# Designing an antibody against a YCII-related protein

A tryptophan on a helix is the landmark of this site on the YCII-related domain-containing protein from Chitinophaga terrae. Its broad ring offers a packing surface, with glutamates nearby and a strand alongside.

Target sequence: MGPVDYNSLHHAMVFFERLKENDKRREAFYSCLEQRGKVCLRGNAQNNACEFILFFVSDHSELWELIEQDPGIQSGYCRLTDAYPVLLTATRQTASPSAIK

Starting antibody Fv: VH: DVQLQESGPSLVKPSQTLSLTCSVTGDSITSDFWSWIRKFPGNRLEYMGFVTYGGLANYNPSLKSRISITRDTSKNQYYLDLNSVTTEDTATYYCANYGLEYWGQGTLVTVSA VL: DIVLTQSPATLSVTPGNSVSLSCRASQSVSQLLHWYQQKSHESPRLLIKYADTLESGIPSRFSGSGSGTDFTLSINSVETEDFGMYFCQQRKRMPRTFGGGTKLEIK

Every structure and outcome here is computed, and none is measured. Binder residues are marked HC (heavy chain) or LC (light chain) and numbered sequentially along each chain; unmarked residues belong to the target. Each candidate modifies the running best, initially the starting Fv.

## The acidic helix and the neighbouring strand

If HC Ser31 to Asn and LC Arg91 to Lys are made, would you predict a stronger or weaker binder?

Result: Much weaker, by prediction. HC Ser31 only grazes Arg79, while LC Arg91 lies against Glu68 and forms a salt bridge with it. The candidate has no reliable modelled placement. Lysine keeps the positive charge, so charge loss is not the explanation, and neither substitution can be blamed alone.

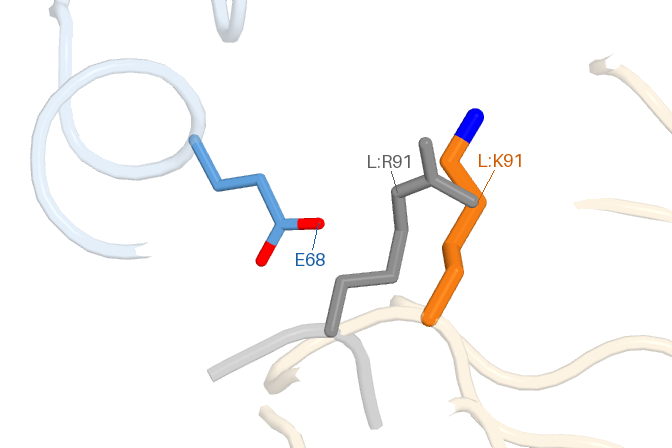
LC Arg91 to Lys beside Glu68, with the old side chain gray, the new one orange and the target's residues blue. In every panel, a dashed line is a polar contact in that particular model; a bond that most other predictions lack is treated as absent in the text.

Do HC Leu56 to Arg and HC Tyr98 to Glu reduce predicted affinity?

Result: Yes, it seems to fall sharply. HC Leu56 rests among His60, Trp64, Ala83, Tyr84 and Pro85, and HC Tyr98 touches Trp64 and Leu80 while hydrogen-bonding to Glu68. The new contacts are uncertain, but a charge in a largely nonpolar patch and an acid near Glu68 could both be costly.

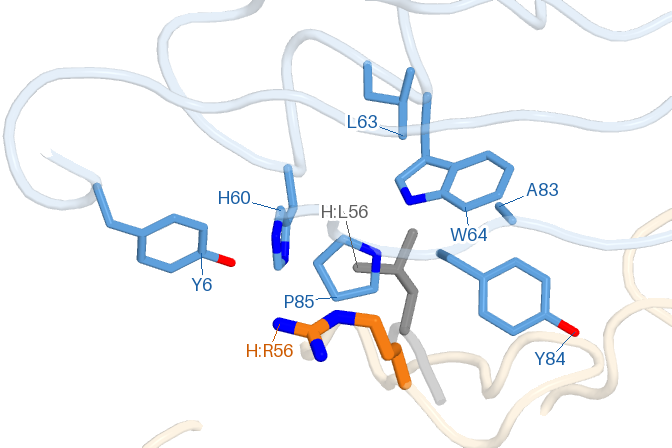
HC Leu56 to Arg, overlaid on the earlier pose, near Trp64, Tyr84 and Pro85.

Which better describes HC Phe50 to Met with LC Arg96 to Asn: a stronger predicted binder than the running best, or a weaker one?

Result: Neither; modelled binding is about equivalent. Methionine takes over the ring's contact with Trp64, while asparagine gives up a salt bridge to Glu68. That bridge appears dispensable in this combination.

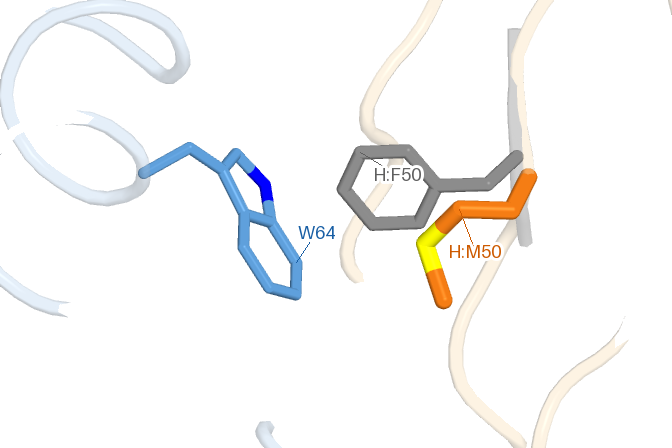
HC Phe50 to Met beside Trp64.

With HC Gly55 to Asp and LC Arg91 to Pro, would you expect stronger or weaker binding?

Result: Far weaker binding is predicted. HC Gly55 originally skims Ala83 and LC Arg91 pairs with Glu68, but the candidate cannot be placed with confidence. Removing a glycine and introducing a proline both restrict the backbone, so either loop may be distorted.

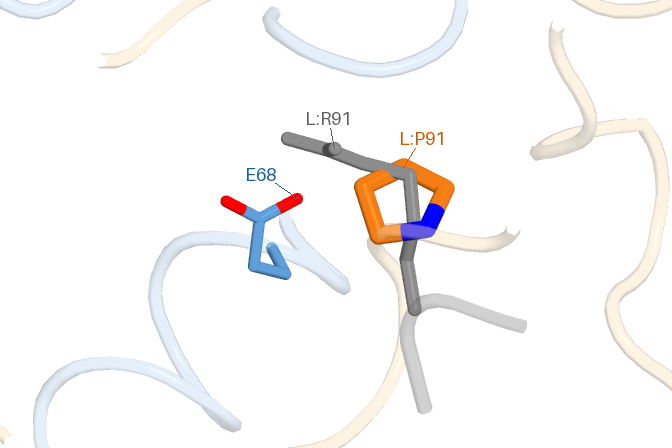
LC Arg91 to Pro beside Glu68.

Do HC Tyr53 to Trp and HC Gly54 to Ile lower computed affinity?

Result: Yes, it appears to drop steeply. Both original residues hydrogen-bond to Asp82 through their backbones, and the tyrosine also leans on it. No dependable arrangement emerges afterward, perhaps because the added bulk crowds this close approach to the strand.

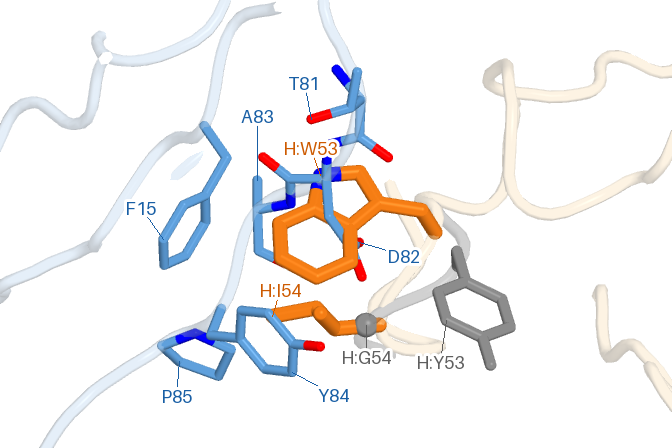
HC Tyr53 to Trp and HC Gly54 to Ile, overlaid on the earlier pose, near Thr81, Asp82 and Ala83.

Is the candidate with LC Leu32 to Arg and LC Tyr50 to Ile a stronger or weaker predicted binder?

Result: A much weaker one in the model. LC Leu32 contacts Glu68 and Gln74, and LC Tyr50 also meets Gln74. The replacements' contacts are unresolved, but extra positive charge near the acidic helix apparently cannot make up for altering these residues.

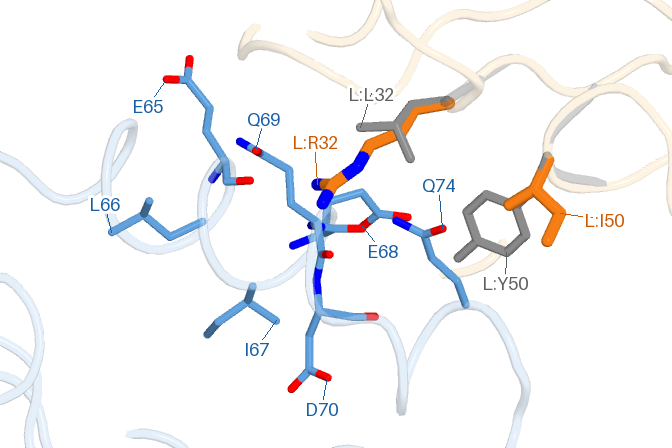
LC Leu32 to Arg and LC Tyr50 to Ile, overlaid on the earlier pose, near Glu68, Asp70 and Gln74.

## Around Trp64 and Glu68

If HC Ala57 to Thr and HC Asn58 to Tyr are made, should modelled binding strengthen or weaken?

Result: It is predicted to strengthen, and both substitutions carry forward. HC residue 57 brushes His60 before and after. HC Asn58 sits against Trp64, whereas the tyrosine only grazes Ser61 and Trp64, so the contacts do not explain the gain.

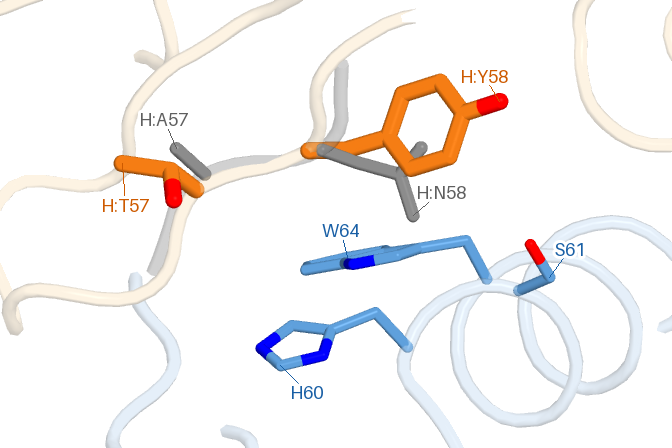
HC Ala57 to Thr and HC Asn58 to Tyr near His60, Ser61 and Trp64.

Does LC Tyr50 to Phe reduce predicted affinity?

Result: Yes, it seems to decrease. In the running best, this tyrosine touches Gln74 and also hydrogen-bonds to Glu68. Phenylalanine keeps the packing but lacks the hydroxyl, which suggests that the hydrogen bond to the carboxylate matters.

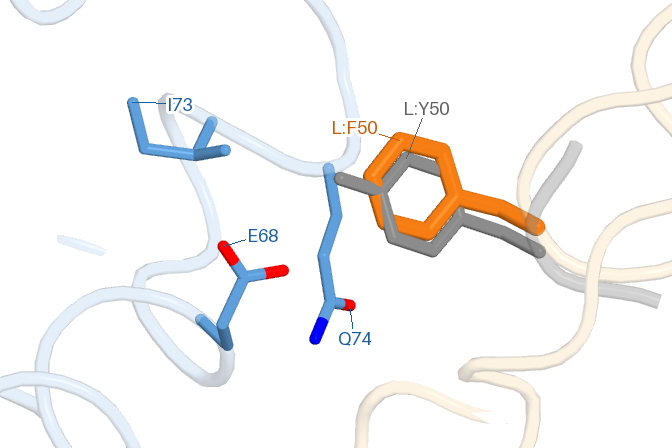
LC Tyr50 to Phe near Glu68, Ile73 and Gln74.

Which describes HC Thr52 to Val with HC Leu56 to Ile: stronger or weaker expected binding?

Result: Neither; the prediction is about level. Valine keeps the Trp64 contact but trades a hydrogen bond to the Ala83 backbone for packing. Isoleucine retains leucine's neighbours and adds Ala12, His60, Leu63 and a backbone hydrogen bond to Trp64. Gains and losses may cancel.

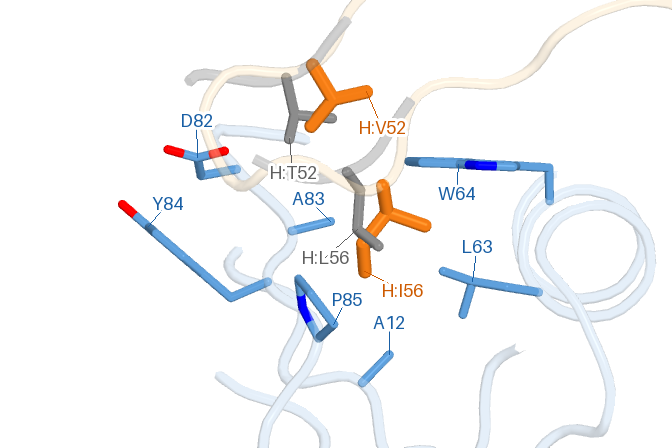
HC Thr52 to Val and HC Leu56 to Ile near Leu63, Trp64 and Ala83.

If HC Leu56 to Ile is instead paired with LC Met94 to Arg, would you predict a stronger or weaker binder?

Result: Much weaker, as computed. LC Met94 lies against Ser61, Trp64 and Glu65, with a backbone hydrogen bond to Glu65; the candidate has no trustworthy pose. Since HC Ile56 is tolerated in the previous pairing, arginine is the likelier cause, perhaps fitting poorly where uncharged methionine packs.

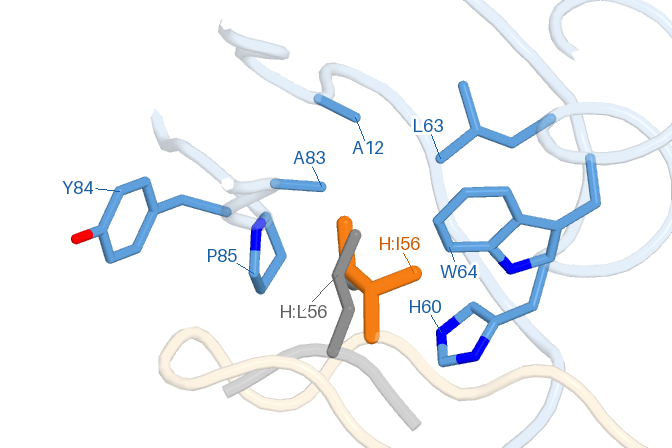
HC Leu56 to Ile near Trp64, Tyr84 and Pro85.

Does LC Lys92 to Asn cost any modelled affinity?

Result: No, it seems steady. Lysine only skims Glu65 and Gln69, while asparagine hydrogen-bonds to Gln69. Such a bond may gain little over bonding to water, and the substitution is not kept.

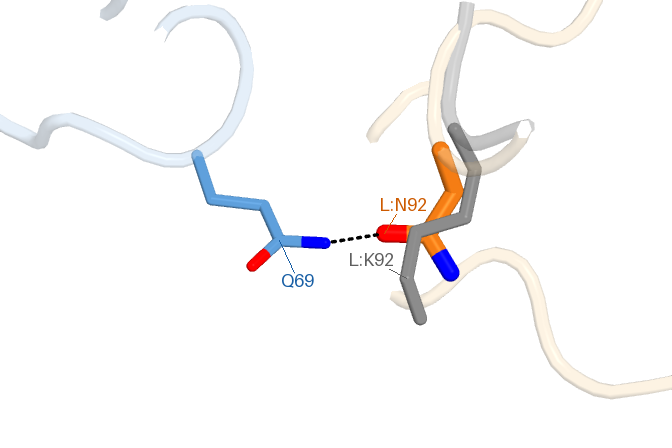
LC Lys92 to Asn beside Gln69.

Compared with the running best, is HC Phe50 to Val with LC Arg91 to Ala predicted to bind more strongly or more weakly?

Result: Neither; computed binding is comparable. Valine still reaches Trp64, and alanine touches Glu68 without the salt bridge. That bridge is thus not essential here, and its loss alone is unlikely to explain the earlier lysine and proline candidates.

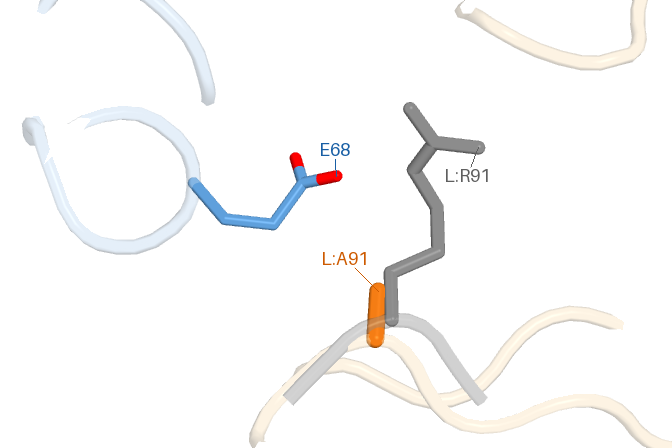
LC Arg91 to Ala beside Glu68.

## The heavy-chain loops, from helix to strand

Would HC Phe50 to Arg with HC Tyr58 to Gly give a stronger or weaker predicted binder?

Result: Far weaker in the prediction. HC Phe50 rests on Trp64 and HC Tyr58 lightly touches it; without them, no convincing complex emerges. Methionine and valine are tolerated at HC position 50, so the charge is suspect, though glycine could also loosen the loop.

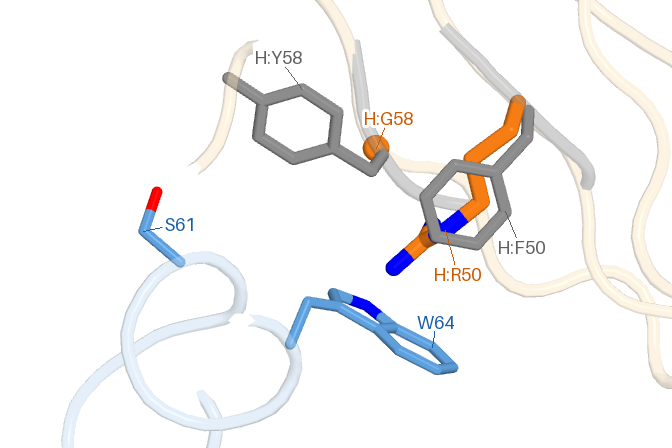
HC Phe50 to Arg and HC Tyr58 to Gly, overlaid on the earlier pose, near Ser61 and Trp64.

Does HC Leu56 to Met reduce expected affinity?

Result: No, predicted affinity rises, and this becomes the running best. Methionine keeps Ala83, Tyr84 and Pro85 as neighbours, exchanging Leu9 and Trp64 for Leu63. Nearby, HC Thr52 gains a hydrogen bond to Asp82 as the HC Tyr53 backbone loses one. A flexible, unbranched side chain may settle better into this nonpolar patch.

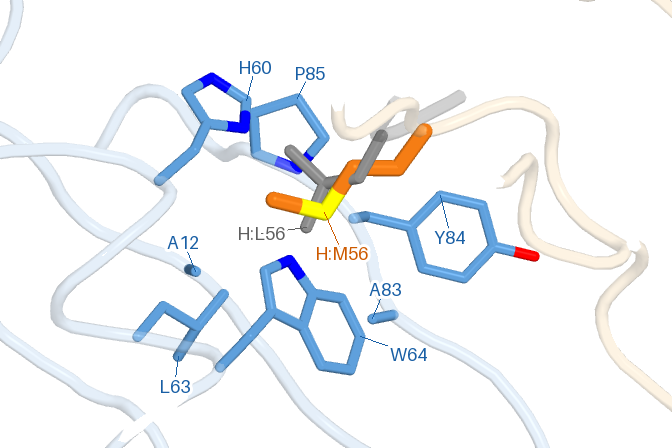
HC Leu56 to Met near Leu63, Ala83, Tyr84 and Pro85.

Which better describes HC Tyr58 to Leu: a stronger modelled binder or a weaker one?

Result: A weaker one, by prediction. The tyrosine now sits against Trp64, and leucine touches both Trp64 and His60. Wider contact does not help, suggesting that an aromatic ring suits this position better.

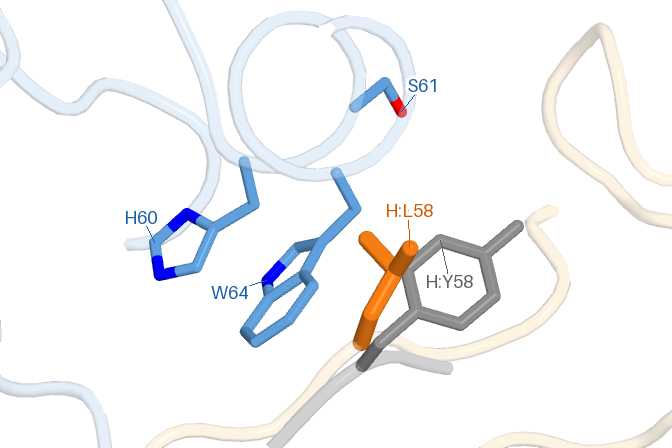
HC Tyr58 to Leu near His60, Ser61 and Trp64.

If HC Thr30 to Asn and HC Tyr53 to Pro are made, would you predict stronger or weaker binding?

Result: Stronger binding is predicted, and both are kept. HC Thr30 has no consistent target contact, while asparagine grazes Thr81. HC Tyr53 by now only brushes Thr81 and Asp82, whereas proline nestles against Asp82. Proline may steady the loop, but neither substitution is tested alone.

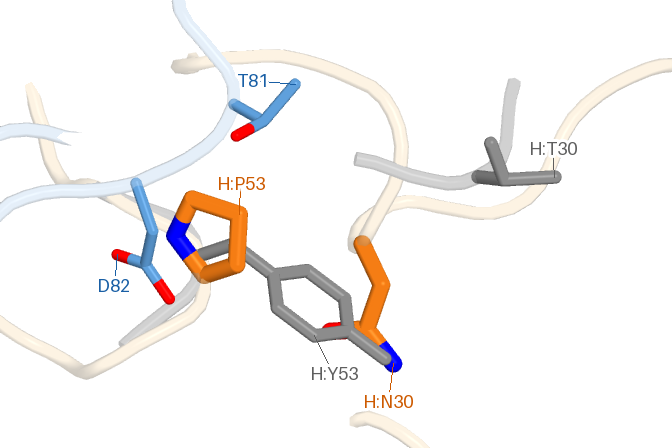
HC Thr30 to Asn and HC Tyr53 to Pro near Thr81 and Asp82.

## The whole interface

The overall best carries HC Thr30 to Asn, HC Tyr53 to Pro, HC Leu56 to Met, HC Ala57 to Thr and HC Asn58 to Tyr. It is predicted to bind far better than the start, with a confidently modelled interface.

Final design: VH: DVQLQESGPSLVKPSQTLSLTCSVTGDSINSDFWSWIRKFPGNRLEYMGFVTPGGMTYYNPSLKSRISITRDTSKNQYYLDLNSVTTEDTATYYCANYGLEYWGQGTLVTVSA VL: DIVLTQSPATLSVTPGNSVSLSCRASQSVSQLLHWYQQKSHESPRLLIKYADTLESGIPSRFSGSGSGTDFTLSINSVETEDFGMYFCQQRKRMPRTFGGGTKLEIK

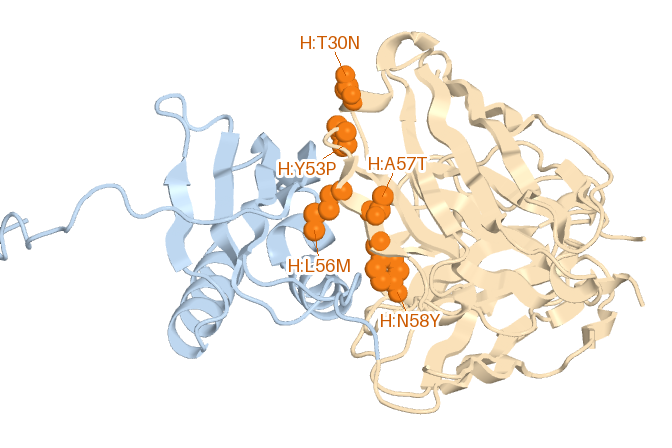
The final complex, with the target pale blue, the binder pale orange and side chains that differ from the start as orange spheres.

Around Trp64, the predictions favor aromatic or nonpolar side chains: HC Phe33, HC Tyr58, LC Met94 and a hydrophobic residue at HC position 50. Along the strand, they favor HC Met56 against Ala83, Tyr84 and Pro85, with a compact turn of HC Thr52, HC Pro53 and HC Gly54 meeting Asp82.

On the acidic helix, the favored design offers hydrogen bonds to Glu68 from LC Tyr50 and HC Tyr98, and a salt bridge to Glu65 from LC Arg93. LC Arg91 and LC Arg96 also pair with Glu68, though each is replaceable in some combination.

The predictions argue against removing the LC Tyr50 hydroxyl or the HC Tyr58 ring. Less certainly, because the substitutions come in pairs, they disfavor charges at nonpolar packing positions, an acid facing Glu68, extra bulk in the turn beside Asp82, and lysine or proline at LC position 91.